Engineer: The target is a helix-turn-helix transcriptional regulator from Burkholderiales, possibly just one domain of it. The site, approached by a nanobody, spans its C-terminal helix and a nearby loop.

Target sequence: MRNEVLSDAELGLEGFIRQRKLLGDRIFPASAATLWRHVKEGKFPAPVKLSIGITAWRVADVVAWQRARLESAGAK

Starting nanobody, our first baseline: EVQLVESGGGLVQPGRSLTLSCAASGFTFHRIWFGWYRQAPGKQRELVAAINEPLVIYADSVKGRFTISRDNAKNSIYLQMNSLRPEDTALYYCAAMKLFLWDDNDYWGQGTQVTVSS

The predicted pose of the binder on its target:
């Protein structure tokens, strides 16, 4: 694997966001019920399990979701 | 009342650099996406870069050349544009974006013109 491209850390894509931070910091600015409905419908990325009892979202997946929404807002 | 005021545009030669600034006022500067968009004549307005720390997004066409940054103390957002190309010529807009897809209350500045003379 070549190292000439910026890493996820250099691009700010490294890490995970737990549900409490995702909702509490309004990164997903709606209720928990809305979050899980969007996950079920494929409108928001599915989480990963980091360990037993710990569910979180990849920063890269949340950023990709947000990019699509930001790009759509520009076209309005 | 929300206000976004862009500055820093101008006429530059290819390969040169510019820094755009956006002064934001009139709302809580918390957990909101700020972005730079651009619109060239005859084209749709497109995303250039956006920031909601720690998250940063760039259009593929500007990665490695442009850097978005934010100064919360000054309520300001910046776009450092390096290695400018003629295709970067556009009216550049600062925007404050809510995450809700069903909410059309986004805020836009008047725009600042960047012209890269070939």
């Amino acid at each position: 694997m070549r190292n000439e491209v910026l890493s996820d850390a250099e691009l700010g894509l490294e890490g995970f966001i737990r549900q409490r931070k995702l909702l509490g910091d309004r990164i997903f600015p709606a209720s928990a019920a809305t979050l899980w409905r969007h996950v079920k419908e494929g409108k928001f990325p599915a989480p990963v399990k980091l360990s037993i009892g710990i569910t979180a979202w990849r920063v890269a997946d949340v950023v990709a979701w947000q990019r699509a929404r930001l790009e759509s807002a520009g076209a309005k | 009342e929300v206000q976004l005021v862009e500055s820093g545009g101008g006429l530059v030669q290819p390969g040169r650099s510019l820094t755009l600034s956006c002064a934001a006022s009139g709302f809580t500067f918390h957990r909101i996406w700020f972005g730079w968009y651009r619109q060239a004549p005859g084209k749709q307005r497109e995303l250039v870069a956006a920031i909601n720390e720690p998250l940063v997004i760039y259009a593929d066409s500007v990665k490695g050349r442009f850097t978005i940054s934010r100064d919360n103390a000054k309520n300001s957002i910046y776009l450092q544009m390096n290695s400018l190309r003629p295709e970067d010529t556009a009216l550049y807009y600062c925007a404050a974006m809510k995450l809700f897809l069903w909410d059309d209350n986004d805020y836009w500045g008047q725009g600042t013109q960047v012209t890269v003379s070939s």

Analyst: All structures and binding effects here are predicted rather than measured. Numbering is sequential along each chain, not an antibody scheme. Initially, binder Trp33, Leu47, Ala50 and Met97 surround target Leu70, while the binder's CDR3 loop reaches target Pro29 and Arg69.

Engineer: Suppose the binder has tyrosine in place of Leu99 and tryptophan in place of Leu101. Is it a poorer binder?

Analyst: No, it is predicted to be about as good. Tyr99 trades a backbone hydrogen bond to target Arg69 for a hydrogen bond to Arg26, and Trp101 spreads over the target's Pro29 and Trp65 region, without net benefit.

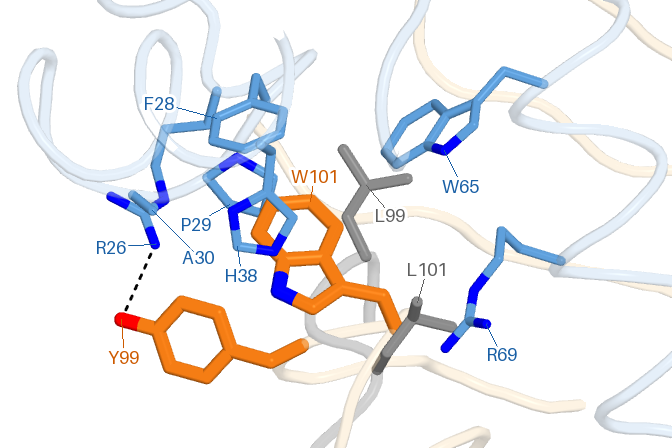
Tyrosine and tryptophan in place of Leu99 and Leu101 near target Arg26, Pro29 and Trp65, with old side chains gray, new ones orange and target residues blue. The close-ups each come from a single predicted structure, whose polar contacts are dashed; the description keeps to bonds found in a majority of the models.

Engineer: Suppose someone swaps in tyrosine in place of Arg31 and threonine in place of both Trp33 and Leu99. Is that an upgrade?

Analyst: No, a predicted wash. Tyr31 meets target Arg26 instead of Asp25, Thr33 keeps target Leu70 but loses Gln66, and Thr99 drops the bond to target Arg69.

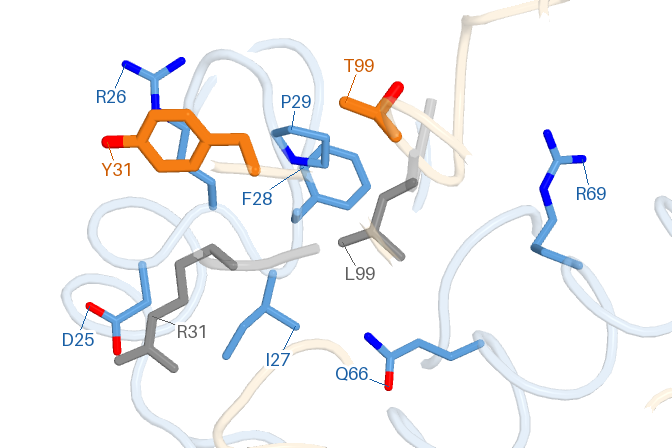
Threonine in place of Leu99 and tyrosine in place of Arg31, near target Arg26 and Pro29.

Engineer: Is the candidate with threonine in place of Arg31, tyrosine in place of Leu99 and methionine in place of Phe100 an improvement or a regression?

Analyst: Neither; modelled binding is on par. The binder shifts, and Met100 takes over the backbone bond to target Arg69, perhaps compensating as Tyr99 loses it.

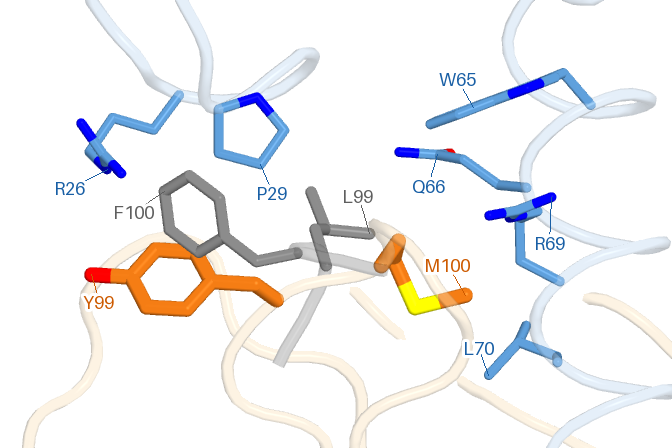
Methionine in place of Phe100 and tyrosine in place of Leu99, near target Arg69, with the old binder superimposed.

Engineer: Suppose it carries tyrosine in place of Arg31, aspartate in place of Ile57 and lysine in place of Asp106. Does binding suffer?

Analyst: Yes, predicted binding is poorer, and no reliable arrangement emerges. Ile57 lies against target Val63, Gln66 and Arg67, where burying a charge may be costly, though the mutations cannot be separated.

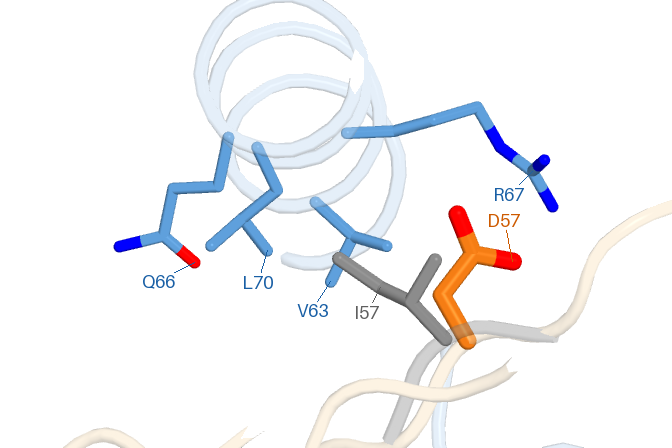
Aspartate in place of Ile57, overlaid on the earlier pose near target Val63, Gln66 and Arg67.

Engineer: Would isoleucine in place of Leu55, glycine in place of Ala59 and valine in place of Leu99 be an upgrade?

Analyst: No, computed binding hardly changes. Ile55 exchanges target Val63 for Ile27 and Gln66, and Val99 rests against target Arg69 without the hydrogen bond. The starting nanobody remains the baseline.

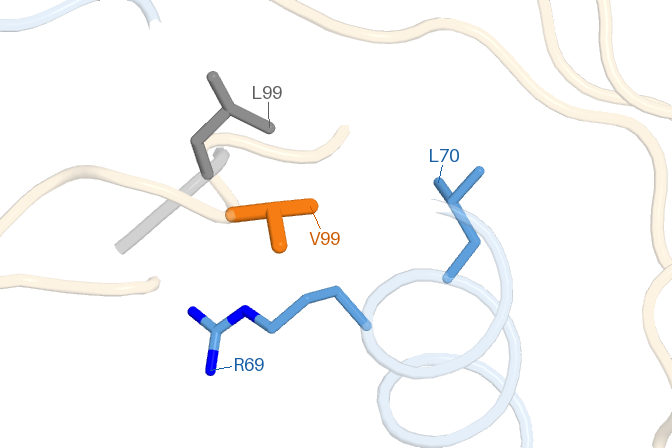
Valine in place of Leu99, near target Arg69 and Leu70, with the old binder superimposed.

Engineer: Is aspartate in place of Arg31, alone, an improvement or a regression?

Analyst: A predicted improvement, and the new baseline. Where Arg31 leans on target Asp25, Asp31 forms a salt bridge with target Arg26 and touches Pro29. An acid plausibly suits that arginine better than another positive charge. The binder also shifts, bringing its Leu99 against target Trp65.

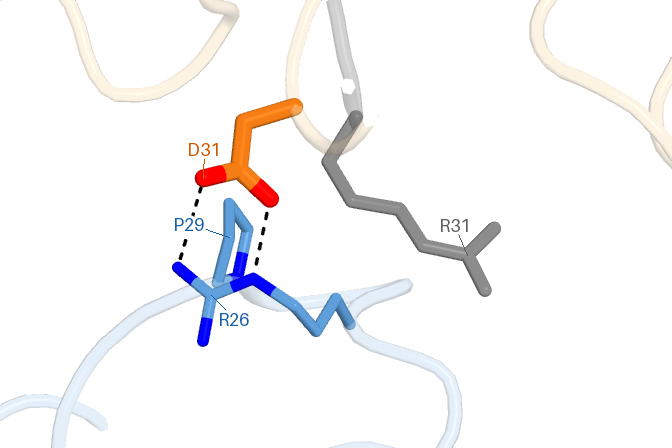
Aspartate in place of Arg31, near target Arg26 and Pro29, with the old binder superimposed.

Engineer: Suppose glycine stands in place of Trp33 and tyrosine in place of Phe100. Is the binder poorer?

Analyst: Yes, it is predicted to be poorer, with no dependable placement. Glycine removes the ring covering target Gln66 and Leu70, a plausible cost, but changing binder Phe100 beside target Pro29 could also contribute.

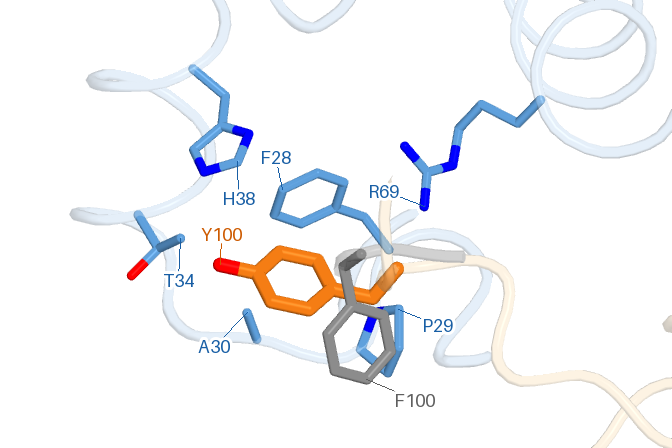
Tyrosine in place of Phe100, near target Phe28, Pro29 and His38.

Engineer: Suppose we take asparagine in place of Trp33 and arginine in place of Leu55. Is that an upgrade?

Analyst: No, a large predicted downgrade, again without a trustworthy structure. Small, polar asparagine probably covers target Leu70 poorly, while arginine adds charge where Leu55 only grazes target Gln66. Either could matter.

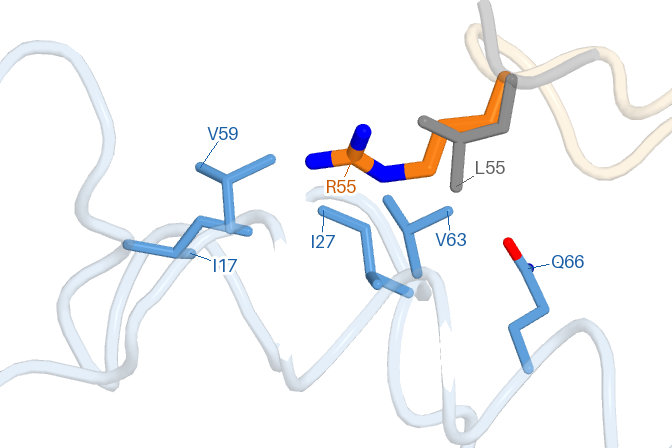
Arginine in place of Leu55, near target Ile27, Val63 and Gln66.

Engineer: Is aspartate in place of Trp102 an improvement or a regression?

Analyst: Neither; expected binding is level. Trp102 touches target His38, Lys43 and Arg69, whereas aspartate finds no lasting partner, so those contacts appear dispensable. The baseline keeps its tryptophan.

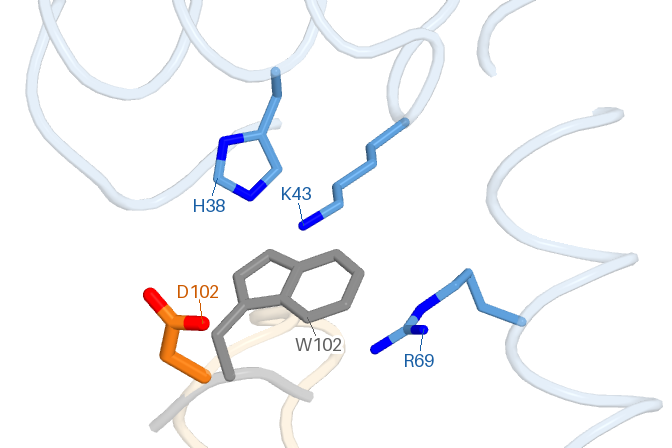
Aspartate in place of Trp102, near target His38, Lys43 and Arg69.

Engineer: Suppose that same mutation comes with phenylalanine in place of Leu99 and proline in place of Leu101. Is binding poorer?

Analyst: No, about as good in the predictions. In a shifted pose, Phe99 keeps target Trp65 and the Arg69 bond, exchanging Gln66 and Leu70 for Phe28 and Pro29. Binder Pro101 settles against target Arg69.

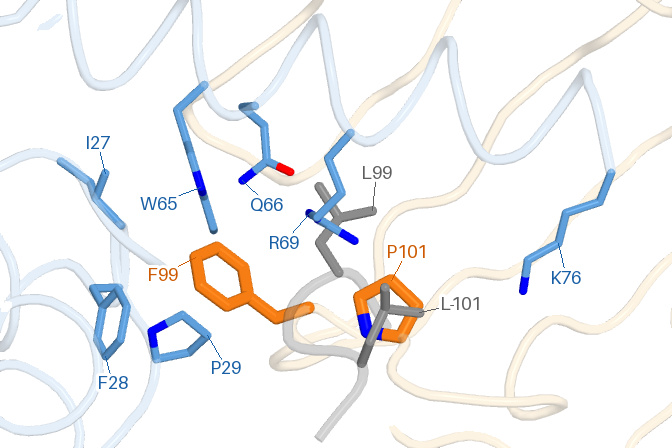
Phenylalanine in place of Leu99 and proline in place of Leu101, near target Trp65 and Arg69.

Engineer: Would tryptophan in place of Leu99 and tyrosine in place of Leu101 be an upgrade?

Analyst: No, a modelled downgrade. Trp99 keeps leucine's neighbours but loses the backbone bond to target Arg69, and Tyr101 holds nothing steadily. A salt bridge from binder Asp106 to target Lys76 also disappears, so the bulk may cost polar contacts.

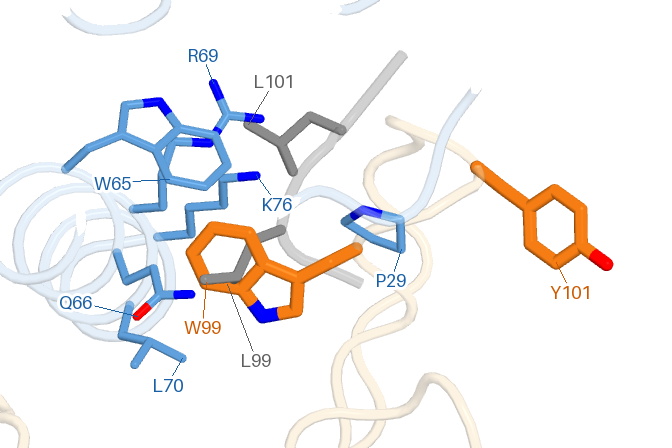
Tryptophan in place of Leu99 and tyrosine in place of Leu101, near target Arg69 and Lys76.

Engineer: Is the candidate with glutamate in place of Asp31, phenylalanine in place of Tyr58 and phenylalanine in place of Leu99 an improvement or a regression?

Analyst: A predicted regression. Glu31 still pairs with target Arg26 but loses Pro29, and Phe58 preserves the backbone bond to target Arg67. The binder moves and Phe99 disengages, though its earlier tolerance argues against blaming it alone.

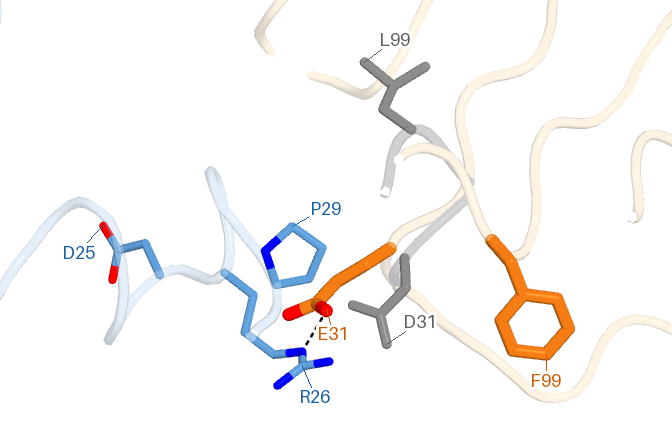
Phenylalanine in place of Leu99 and glutamate in place of Asp31, near target Arg26 and Pro29, with the old binder superimposed.

Engineer: Suppose there is serine in place of Asn52, proline in place of Leu101 and glycine in place of Asp103. Is the binder poorer?

Analyst: No, it is predicted to be better, and all three join the baseline. They scarcely touch the target, yet binder Phe100 gains target Thr34 and His38. Rigid proline and flexible glycine may reshape CDR3, but no mutation earns individual credit.

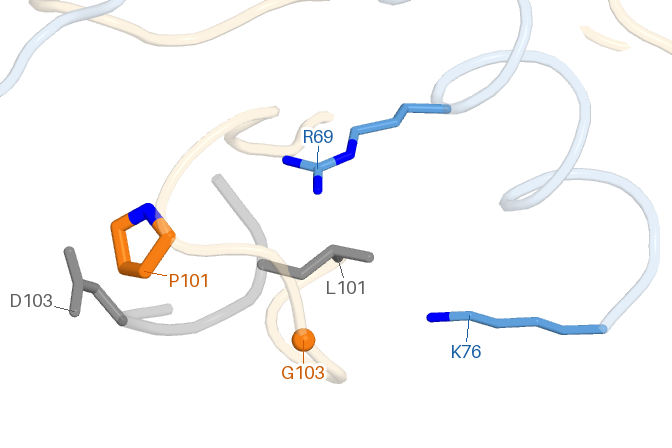
Proline in place of Leu101 and glycine in place of Asp103, near target Arg69 and Lys76.

Engineer: Suppose someone puts alanine in place of Leu55 and leucine in place of Phe100. Is that an upgrade?

Analyst: Yes, a computed upgrade, and both carry forward. Ala55 sheds only glancing contacts. Leu100 retains target Phe28, Pro29 and His38, giving up Ala30 and Thr34 for Trp65. Branched leucine may fit this aromatic patch better, although alanine's share is unknown.

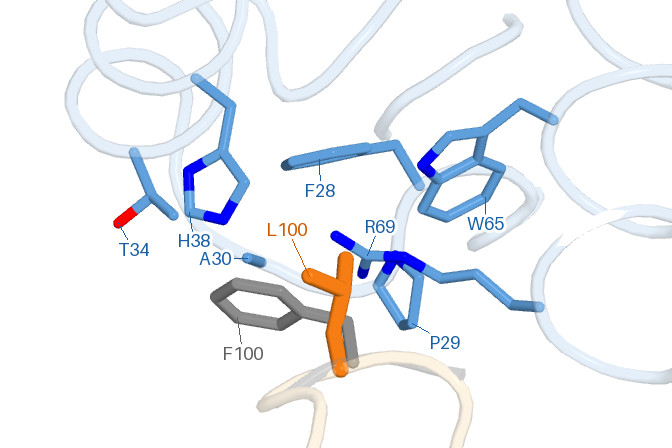
Leucine in place of Phe100, near target Phe28, Pro29, His38 and Trp65.

Engineer: Is alanine in place of Trp33, with threonine in place of Leu99, an improvement or a regression?

Analyst: A large predicted regression. Ala33 releases target Gln66 and Leu70, Thr99 merely brushes target Pro29 and Arg69, and the binder shifts. Shrinking both hydrophobic side chains probably uncovers too much of the helix.

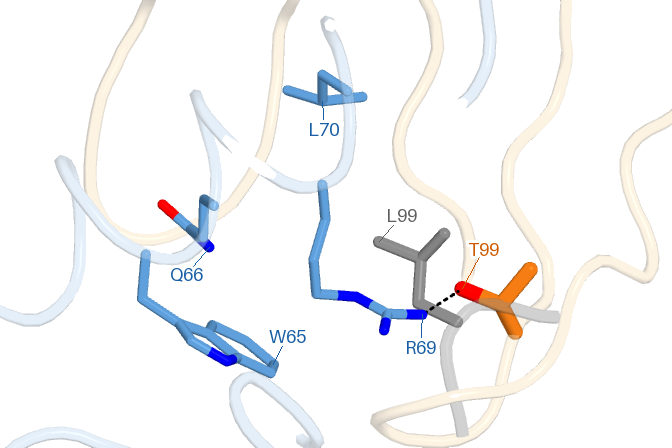
Threonine in place of Leu99, near target Trp65, Gln66, Arg69 and Leu70.

Engineer: Suppose it has arginine in place of Glu53, leucine in place of Pro54 and valine in place of Asp106. Does binding weaken?

Analyst: Yes, it is expected to. Arg53 finds no stable partner, and Val106 cannot form the salt bridge to target Lys76. Leu54 reaches target Ile17 and Val63, but the repositioned binder loses some packing at target Pro29 and Leu70.

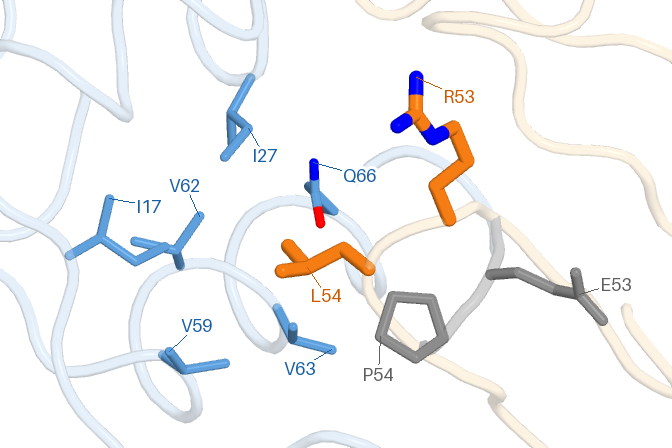
Leucine in place of Pro54 and arginine in place of Glu53, near target Ile17 and Val63, with the old binder superimposed.

Engineer: Would valine in place of Asp31, alone, be an upgrade?

Analyst: No, a large predicted downgrade. Valine loses the salt bridge to target Arg26 and the contact with Pro29, while binder Leu99 leaves target Trp65. This isolated mutation supports a preference for an acid here.

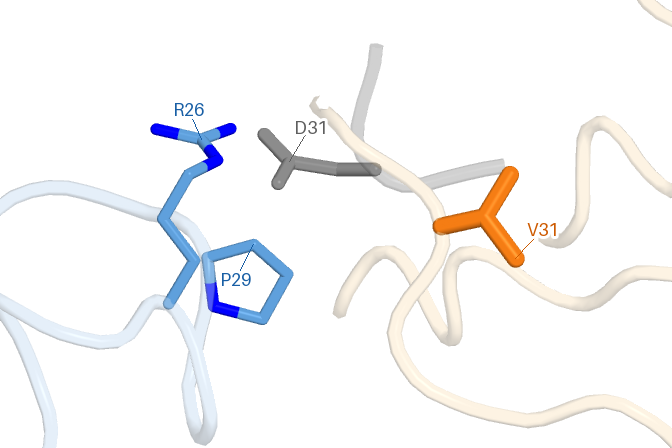
Valine in place of Asp31, near target Arg26 and Pro29.

Engineer: Is glutamate in place of Lys98, with valine in place of Asp106, an improvement or a regression?

Analyst: A modelled regression. Neither residue at position 98 engages the target steadily. The bridge to target Lys76 goes, and a shift separates binder Leu99 from target Trp65 and Gln66. It also brings binder Glu53 near target Asp25, possibly adding repulsion.

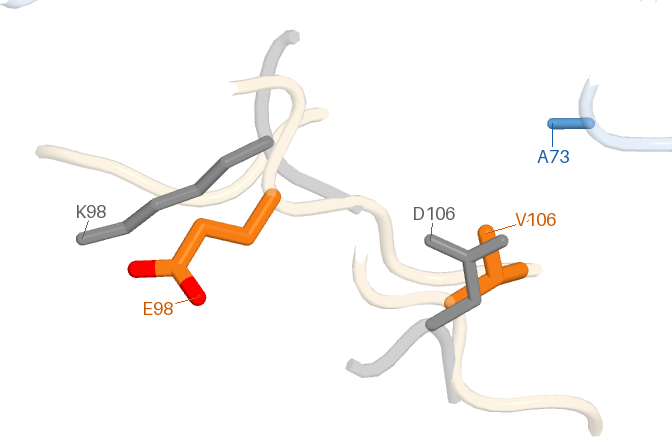
Valine in place of Asp106 and glutamate in place of Lys98, with target Ala73 shown and the old binder superimposed.

Engineer: Suppose threonine is in place of His30, leucine in place of Pro54 and valine in place of Asp106. Is the binder poorer?

Analyst: Yes, poorer by prediction. Thr30 only skims target Asp25. Leu54 again gains target Ile17 and Val63 in a shifted pose, apparently too little to offset the missing Lys76 bridge and packing lost elsewhere.

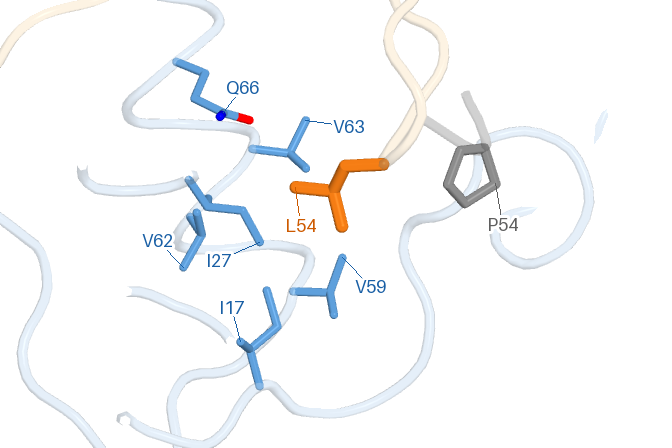
Leucine in place of Pro54, near target Ile17 and Val63, with the old binder superimposed.

Engineer: Which candidate is best overall?

Analyst: The one carrying Asp31, Ser52, Ala55, Leu100, Pro101 and Gly103. It is predicted to bind far better than the start, with moderate confidence in its interface.

Its sequence: EVQLVESGGGLVQPGRSLTLSCAASGFTFHDIWFGWYRQAPGKQRELVAAISEPAVIYADSVKGRFTISRDNAKNSIYLQMNSLRPEDTALYYCAAMKLLPWGDNDYWGQGTQVTVSS

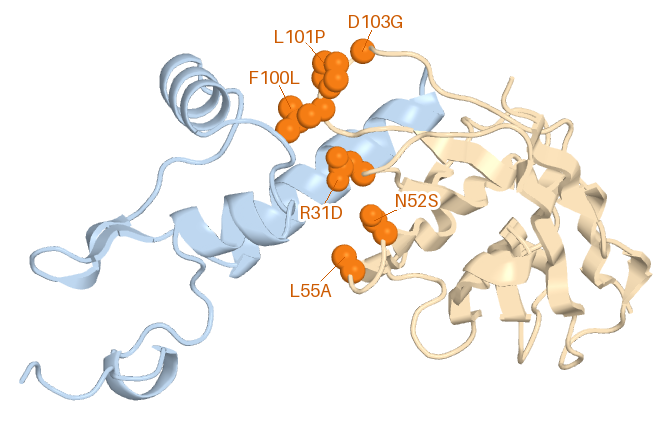
The whole final complex, with the target pale blue, the binder pale orange and side chains that differ from the start as orange spheres.

Engineer: What does this target want from a binder?

Analyst: The predictions favor hydrophobic cover for its helix, flanked by acids. The clearest preference is binder Asp31 facing target Arg26. Binder Asp106 facing target Lys76 also looks valuable, although it never changes alone.

Between them, binder Trp33 and Leu99 cover target Gln66 and Leu70, helped at Leu70 by binder Tyr37, Leu47, Ala50 and Met97. Leu99 also supplies the backbone bond to target Arg69. The favored CDR3 sets Leu100 against target Phe28, Pro29, His38 and Trp65, with Pro101 and Gly103 possibly shaping the loop.

The predictions discourage arginine or valine at binder position 31 and, less certainly, charge at 57, tryptophan at 99 or shrinking Trp33, though threonine there is tolerated in one early combination. Extra contact alone is not enough, so avoid trading salt bridges or helix packing for it.